# Side-chain swaps in a nanobody designed against a biotin carboxyl carrier protein

The target was the biotin carboxyl carrier protein subunit of a bacterial acetyl-CoA carboxylase.

Target sequence, possibly a single domain: MRHEIKAEMSGTVWKLLVKVGDSVTTGQEVIILESMKMEVPIESPCAGTVREILSEPEQFVDEGVTLIIVESTD

Starting nanobody, numbered sequentially rather than by an antibody scheme: EVQLVESGGGLVQPGGSLRLSCAASGGTSRNYVMGWFRQAPGKEREFVAAILMRRGYTAYADSVKGRFTISADNSKNTAYLQMNSLKPEDTAVYYCAKERSGGGLDWGQGTLVTVSS

Backbone model:
């Protein structure tokens, strides 16, 4: 099953913590967004494999934009 | 569009306290970072504090840690800056800011805080 990991808030992508093909677990931080010196980690909602990364460091993203697609085994 | 209205500034003695408010209206964001910056005469605007409104993550400038506390009332779309143990060095115009859709910051009008005897 494919899950979209979305931006929780508007901000700039500061770090990508995973790459396509990586395994992730529920609650694992996968991207850090930044706004006004605030670094906010975005977590995977599930365990699975990173299939797509739709964002890049220094890119501004709006709240609700899909950042990463994870494929779960469930 | 988004409007930010600051209030709570004033004159206070060293060691005193003030609470600033910033009420946001006109935006569609559900979760956003609201922050405070300040600008003293002849100086550049500097970051003071920020909060992620719906999750309560906070960040503070080193110069205010332990003295200032940022908080949020999401029912009013309002952030508060509680300023304790104020020093003459805290004298500045305080501006609230909100991350804009599409990038950049929306700014309030500013509220003056003066700390002097």
């Amino acid at each position: 099953m494919r899950h979209e990991i979305k931006a929780e808030m508007s901000g700039t992508v500061w770090k990508l913590l995973v790459k396509v093909g990586d395994s992730v677990t529920t609650g694992q931080e996968v991207i850090i967004l930044e706004s006004m010196k605030m670094e906010v980690p975005i977590e995977s909602p599930c365990a699975g494999t990173v299939r797509e990364i739709l964002s890049e460091p220094e890119q501004f993203v709006d709240e609700g934009v899909t950042l990463i697609i994870v494929e779960s085994t469930d | 569009e988004v409007q930010l209205v600051e209030s709570g500034g004033g004159l206070v003695q060293p060691g005193g306290s003030l609470r600033l408010s910033c009420a946001a209206s006109g935006g569609t964001s559900r979760n956003y970072v609201m922050g405070w910056f300040r600008q003293a005469p002849g100086k550049e605007r500097e970051f003071v504090a920020a909060i992620l409104m719906r999750r309560g993550y906070t960040a503070y400038a080193d110069s205010v840690k332990g003295r200032f506390t940022i908080s949020a009332d999401n029912s009013k779309n309002t952030a508060y800056l509680q300023m304790n143990s104020l020093k003459p060095e805290d004298t500045a115009v305080y501006y609230c800011a909100k991350e804009r859709s599409g990038g950049g910051l929306d700014w309030g009008q500013g509220t003056l805080v003066t700390v002097s005897s």

All structures and changes in binding described here were predicted by computation, and none was measured.

## Val33Ala + Leu105Asp

With Val33Ala + Leu105Asp, predicted binding was weaker than for the starting nanobody, which remained the current lead. In the binder, Val33 of CDR1 had nestled among target Met9, Ser35, Met36 and Met38, while Leu105 of CDR3 lay against Met36. The design could not be placed reliably, but trimming one hydrophobic side chain and charging another probably suited this methionine-rich surface poorly.

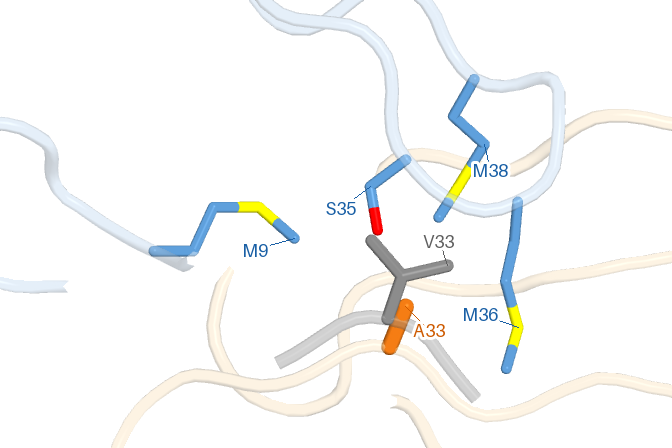
Val33Ala beside target Met9, Ser35, Met36 and Met38, with the old side chain gray, the new one orange and target residues blue. These views use one predicted model apiece and draw its polar contacts as dashes; a bond that most other predictions lack is treated as absent in the text.

## Ala50Ser + Arg55Gly

The CDR2 pair Ala50Ser + Arg55Gly came out ahead in the prediction and became the current lead. Where alanine had only grazed target Met36 and Met38, serine rested against Met36 and hydrogen-bonded to its backbone. Removing the arginine cost a salt bridge to target Glu8, and binder Asn31 lost its hydrogen bond to that residue, although binder Leu52 gained contact with target Met38. The serine's bond may have outweighed these losses, but neither swap was tested alone.

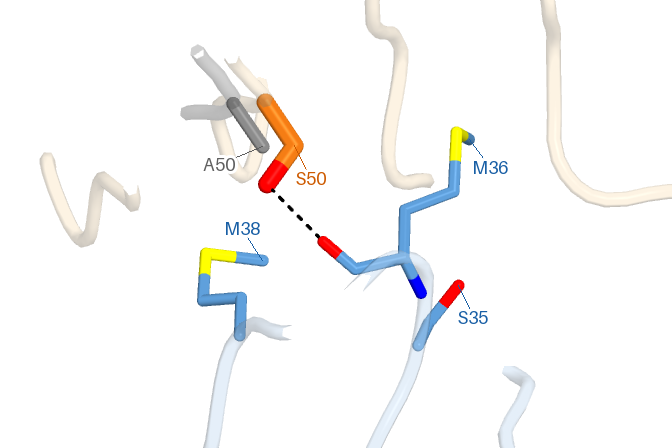
Ala50Ser with target Ser35, Met36 and Met38.

## Arg30Tyr + Leu105Phe

Adding Arg30Tyr + Leu105Phe gave a design predicted to bind more tightly, and both swaps were carried forward. The partners stayed the same: binder position 30 bonded through its backbone to target Glu63, and position 105 leaned on target Met36. Aromatic rings pair well with methionine, which may have favored phenylalanine, though the contacts did not reveal which swap mattered.

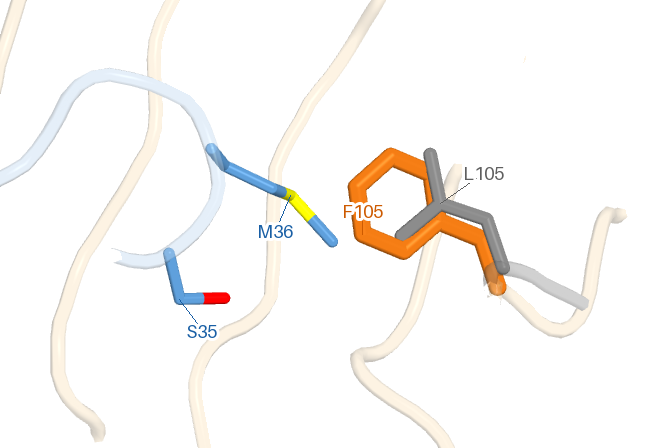
Leu105Phe next to target Ser35 and Met36.

## Ser50Tyr + Ser101His

Ser50Tyr + Ser101His was far inferior to the current lead by the score. Binder Ser50 had hydrogen-bonded to the backbone of target Met36, and binder Ser101, in CDR3, to target Asp62. No dependable model of the complex emerged. Bulky rings plausibly could not fit where the small hydroxyl groups had bonded.

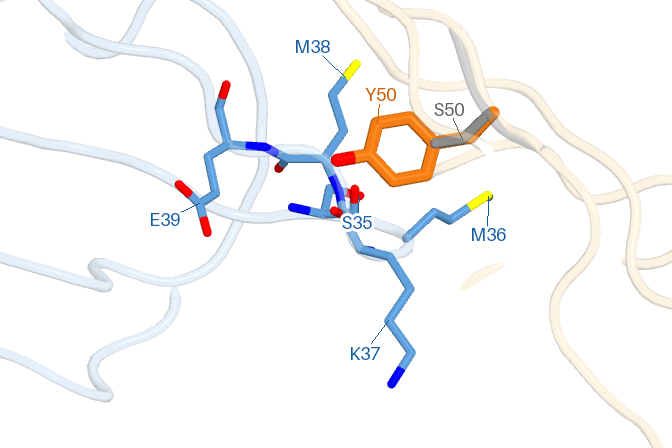
Ser50Tyr laid onto the earlier design's pose, with target Ser35 through Glu39.

## Lys98Ile

The single swap Lys98Ile weakened predicted binding and was dropped. Either side chain at this CDR3 position made only glancing contact with target Met36. Elsewhere, binder Tyr30 lost its backbone bond to target Glu63, and binder Glu99 parted from target Ser10, suggesting an indirect effect on how the loops sat.

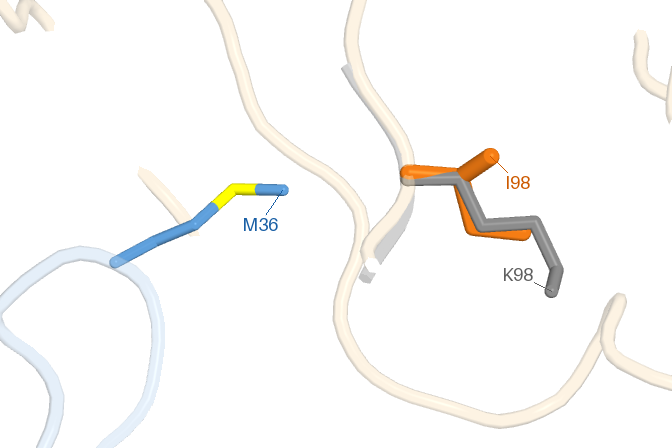
Lys98Ile and target Met36.

## Gly35Pro + Arg100Val

The design carrying Gly35Pro + Arg100Val came out far behind in the prediction. Binder Gly35 in CDR1 and Arg100 in CDR3 had merely brushed target Met36 and Phe60, respectively, and the new complex was too uncertain to interpret, so contacts did not explain the drop. Proline may have distorted a backbone suited to glycine.

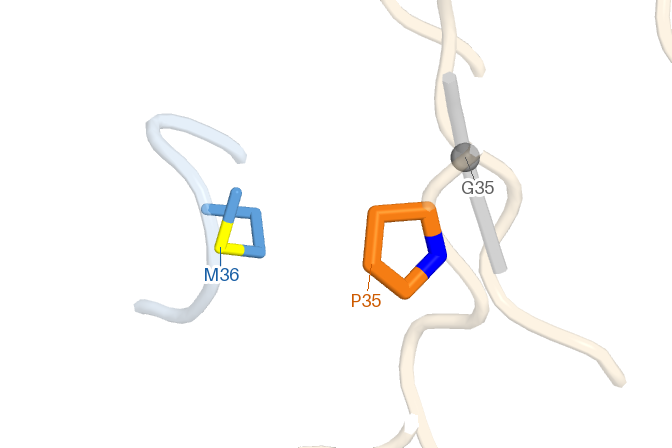
Gly35Pro near target Met36.

## Gly102Asp

With Gly102Asp in CDR3, the nanobody was predicted to bind more weakly than the current lead. The glycine backbone had hydrogen-bonded to target Asp62, whereas aspartate only skimmed target Phe60. Binder Ser101 also lost its bond to Asp62, and binder Glu99 its contact with target Ser10, while binder Ala59 reached target Lys37. A negative charge near Asp62, or the loss of glycine's flexibility, probably unsettled the loop.

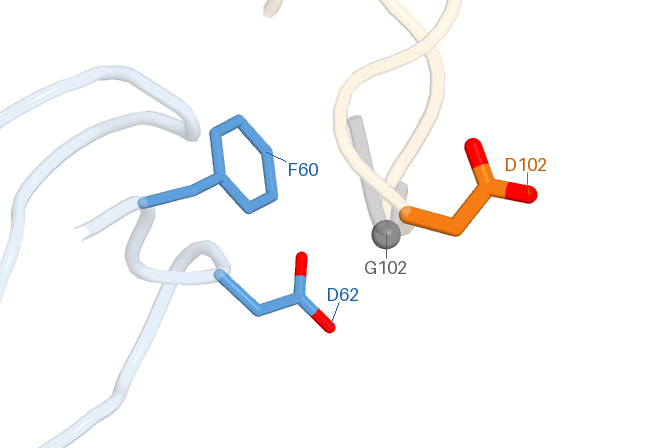
Gly102Asp with target Phe60 and Asp62.

## Ser29Asp

Ser29Asp, in CDR1, was inferior by the score. Serine had been in marginal contact with target Glu63, and aspartate found no lasting partner. The binder also lost the bond from Tyr30 to target Glu63 and the contacts of Val33 with target Met9 and Leu52 with target Val40. Repulsion between the new carboxylate and Glu63 could have nudged the loop away.

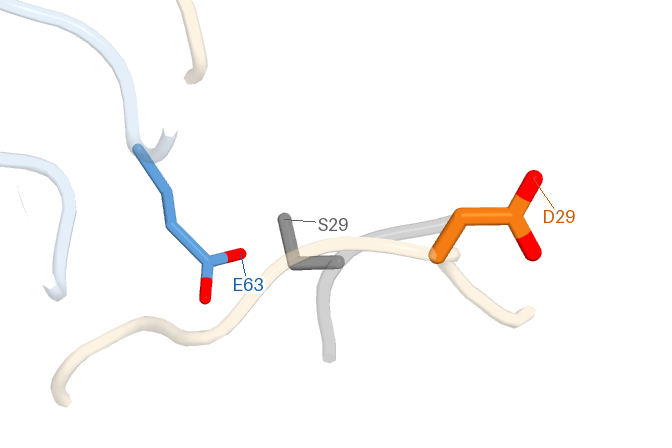
Ser29Asp alongside target Glu63.

## Glu99Val

After Glu99Val, predicted binding was stronger, and this design took over as the current lead. The CDR3 glutamate had touched target Ser10 and Phe60 and hydrogen-bonded to target Ser35. Valine exchanged these for contact with target Met36, while binder Val33 lost touch with target Met9. Because the swap came alone, the gain belonged to it. A compact hydrophobic group beside methionine was presumably worth more than a hydrogen bond that required stripping water from a charge.

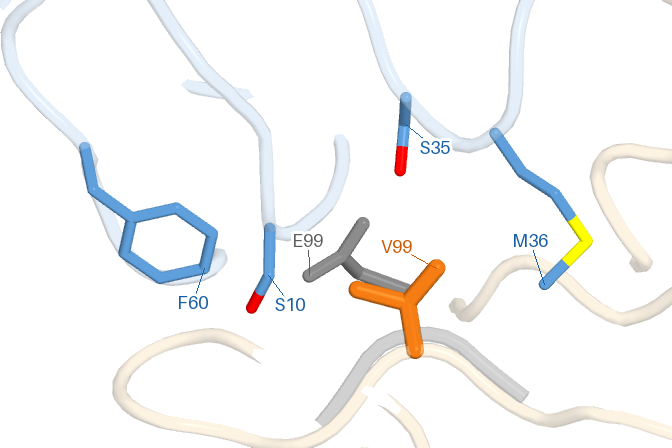
Glu99Val among target Ser10, Ser35, Met36 and Phe60.

## Tyr30Leu + Tyr57Glu

Tyr30Leu + Tyr57Glu made predicted binding much weaker. The ring of binder Tyr57 in CDR2 had spanned target Met38, Val40 and Pro41, of which glutamate retained only Met38. Leucine at binder position 30 lacked the backbone bond to target Glu63. Uncovering the hydrophobic patch was a likely cost, though it could not be separated from the change in CDR1.

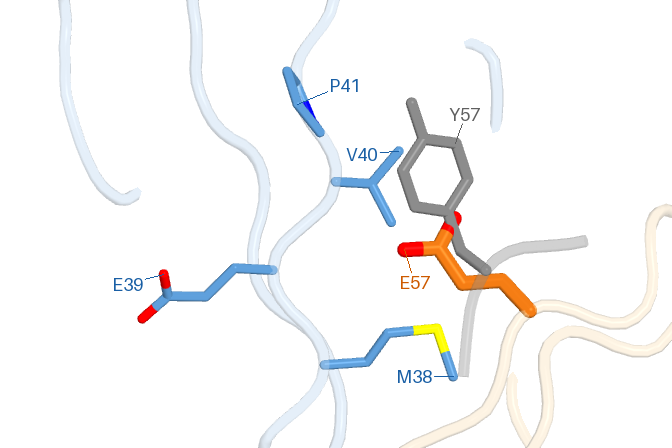
Tyr57Glu with target Met38, Glu39, Val40 and Pro41.

## Ser50Gly + Arg100His

Ser50Gly + Arg100His fell far behind the current lead in the prediction. Lacking a hydroxyl, glycine gave up serine's bond to the backbone of target Met36 and hardly reached that residue. Binder Tyr57 also came away from target Met38, while binder Ala59 picked up target Lys37. Histidine, like arginine, stayed peripheral near target Phe60, making the missing serine the likelier, though unproven, cause.

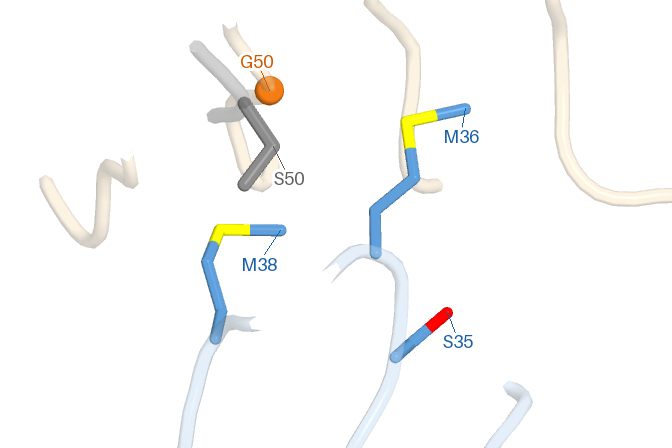
Ser50Gly beside target Ser35, Met36 and Met38.

## Tyr30Arg + Phe105Leu

Restoring two starting residues through Tyr30Arg + Phe105Leu gave a design that was inferior by the score. The backbone bond to target Glu63 and the contact with target Met36 both persisted, and binder Ala59 gained contact with target Lys37, so no lost interaction accounted for the result. It did repeat the earlier preference for the aromatic pair, which stayed in the current lead.

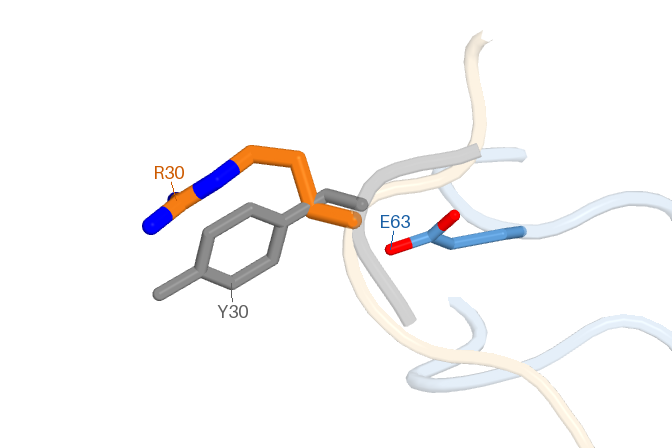
Tyr30Arg and target Glu63.

## Leu52His + Phe105Leu

With Leu52His + Phe105Leu, the design was predicted to bind far more weakly. Binder Leu52 had bridged target Met9 and Met38, and binder Phe105 had covered target Met36, but no trustworthy arrangement was found for their replacements. Since leucine at position 105 had been compatible with a defined complex in other designs, suspicion fell mainly on the polar histidine between methionines.

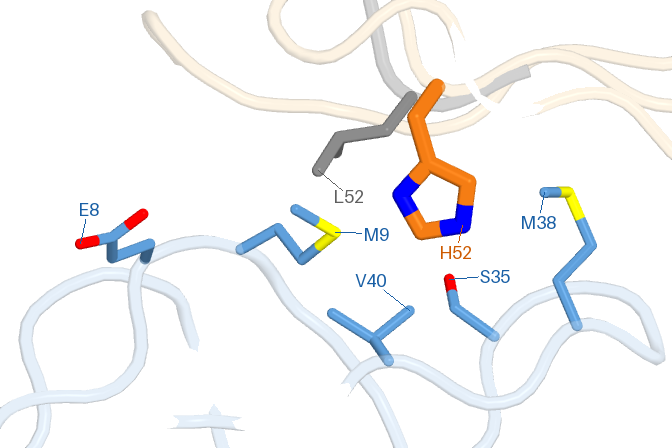
Leu52His with target Glu8, Met9, Ser35, Met38 and Val40.

## Gly35Asp + Gly102Leu

Gly35Asp + Gly102Leu proved greatly inferior by the score. Binder Gly35 had sat at the edge of target Met36, and binder Gly102 had bonded through its backbone to target Asp62. The new design's position on the target was unresolved. A charge near the methionine, added bulk in the CDR3 loop, or both could have been responsible.

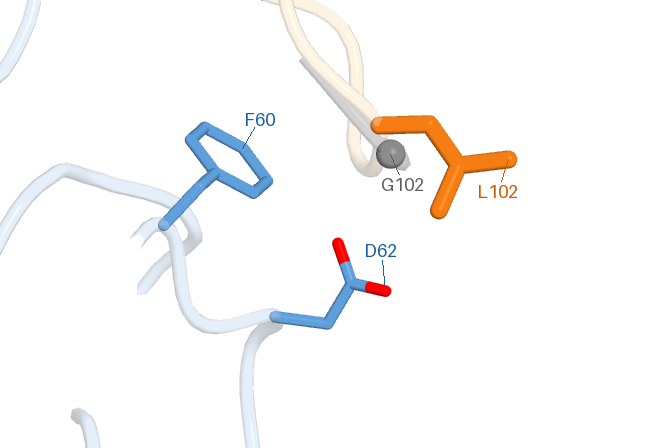
Gly102Leu superimposed on the earlier design's pose, with target Phe60 and Asp62.

## Leu52Tyr + Tyr57His

For Leu52Tyr + Tyr57His, predicted binding was far weaker. The nanobody moved on the target, and both positions left target Met38. The new tyrosine met target Pro41 and hydrogen-bonded to Glu43, while the histidine bonded to target Glu39. Meanwhile, binder Tyr30 and Asn31 lost their bonds to target Glu63, and Asn31 its bond to the backbone of target Glu8. The new polar contacts apparently could not replace the original fit.

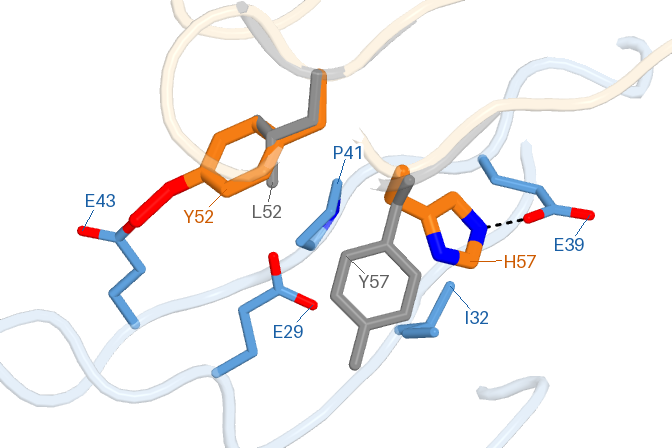
Leu52Tyr + Tyr57His with target Glu39, Pro41 and Glu43, the old binder laid onto the new pose.

## Asn31Ile + Val99Thr

Asn31Ile + Val99Thr finished far behind in the prediction. Isoleucine kept neither of the asparagine's hydrogen bonds, to the backbone of target Glu8 and to target Glu63, and threonine scarcely reached target Met36. Binder Tyr30 also let go of Glu63, and binder Val33 of target Ser35. Each swap arguably mismatched its surroundings, removing an amide from a polar site or adding a hydroxyl to a hydrophobic one.

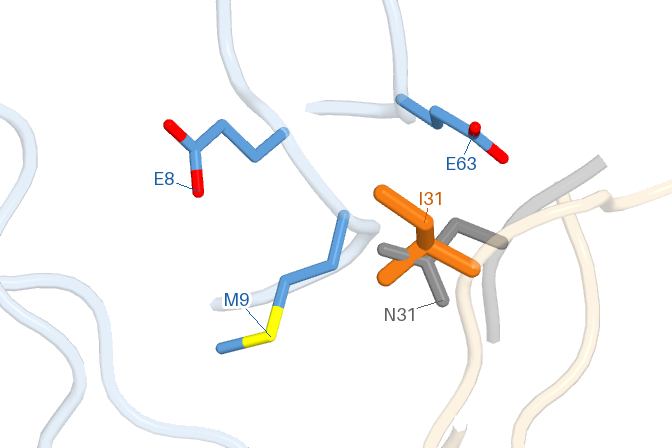
Asn31Ile near target Glu8, Met9 and Glu63.

## Ala59Arg + Arg100Lys

The Ala59Arg + Arg100Lys design was predicted to bind more weakly than the current lead. Arginine in CDR2 kept alanine's contact with target Met38, lay along target Lys37 and hydrogen-bonded to its backbone. The new lysine remained on the fringe of target Phe60. These contacts did not explain the decline, although positive charge beside Lys37 may have offset the added bond.

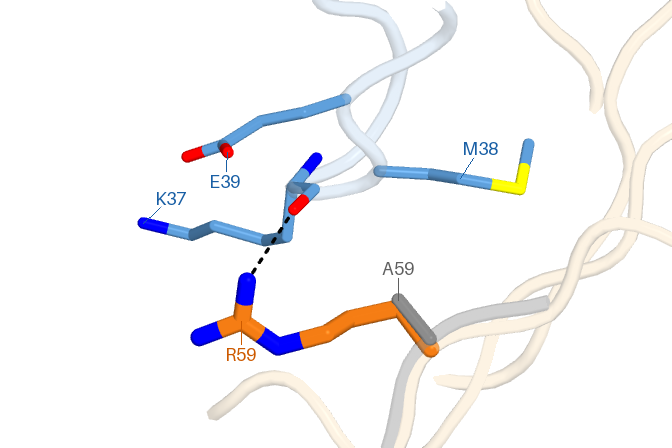
Ala59Arg with target Lys37, Met38 and Glu39.

## Leu52Asp

On its own, Leu52Asp was far inferior by the score. Leucine had lain against target Met9 and Met38, whereas aspartate held no consistent contact. The nanobody changed position, and its Tyr30 and Asn31 lost their hydrogen bonds to the target. Together with the histidine and tyrosine designs, this suggested that position 52 needed a nonpolar side chain of moderate size.

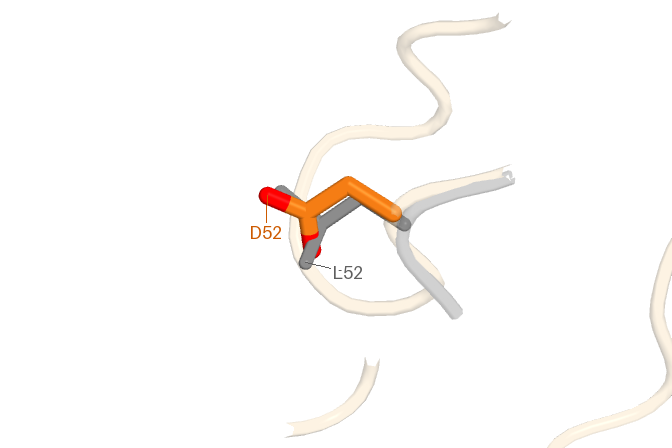
Leu52Asp, with the old binder laid onto the new pose and no target residue near enough to draw.

## Val99Trp + Phe105Asp

Val99Trp + Phe105Asp left predicted binding much weaker, and the current lead stood. Both original CDR3 side chains had pressed against target Met36, and the altered nanobody could not be positioned with confidence. Tryptophan may have been too large for valine's space, while aspartate again put a charge where a hydrophobic group had been.

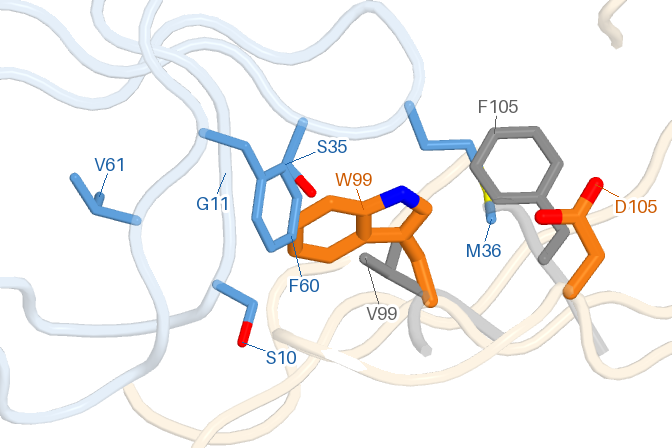
Val99Trp + Phe105Asp laid onto the earlier design's pose, with target Ser10, Ser35, Met36 and Phe60.

## The resulting nanobody

The best design overall carried Arg30Tyr + Ala50Ser + Arg55Gly + Glu99Val + Leu105Phe. It came out far ahead of the starting nanobody in the prediction, and its interface was modelled with moderate confidence.

Final sequence: EVQLVESGGGLVQPGGSLRLSCAASGGTSYNYVMGWFRQAPGKEREFVASILMRGGYTAYADSVKGRFTISADNSKNTAYLQMNSLKPEDTAVYYCAKVRSGGGFDWGQGTLVTVSS

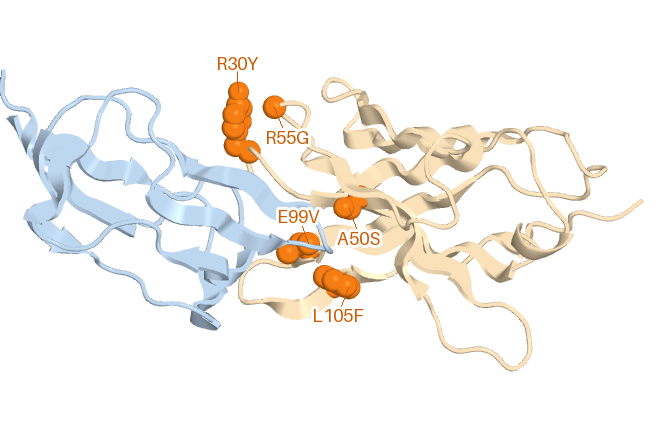
The whole final complex, with the target pale blue, the binder pale orange and the side chains that differ from the start as orange spheres.

## What the predictions favored for this target

The predictions chiefly favored a hydrophobic surround for the target's methionines. Target Met36 was contacted by binder Val33, Val99 and Phe105 and by the framework residues Phe37 and Phe47. Binder Leu52 covered target Met9 and Met38, binder Ala59 also met Met38, and binder Tyr57 extended across target Met38, Val40 and Pro41. The preferred side chains were aliphatic at positions 33, 52 and 99, aromatic at 57, and aromatic at 30 and 105 when taken as a pair. Only Glu99Val was shown to help in isolation.

Polar groups were favored where they made specific hydrogen bonds. Binder Ser50 and Asn31 reached the target backbone at Met36 and Glu8, respectively. The backbones of binder Tyr30 and Asn31 held target Glu63, and binder Ser101 and Gly102 held target Asp62. The salt bridge from binder Arg55 was dispensable, at least alongside Ala50Ser.

Single swaps argued against aspartate at binder positions 29, 52 and 102 and against isoleucine at 98. Paired swaps argued, less directly, against charge beside the methionines, bulky rings at 50, 52, 99 or 101, and replacing Gly35. New hydrogen bonds did not by themselves ensure stronger predicted binding, which was best when closely fitting nonpolar side chains covered the methionines and the bonds from CDR1 and CDR3 to target Glu63 and Asp62 stayed intact.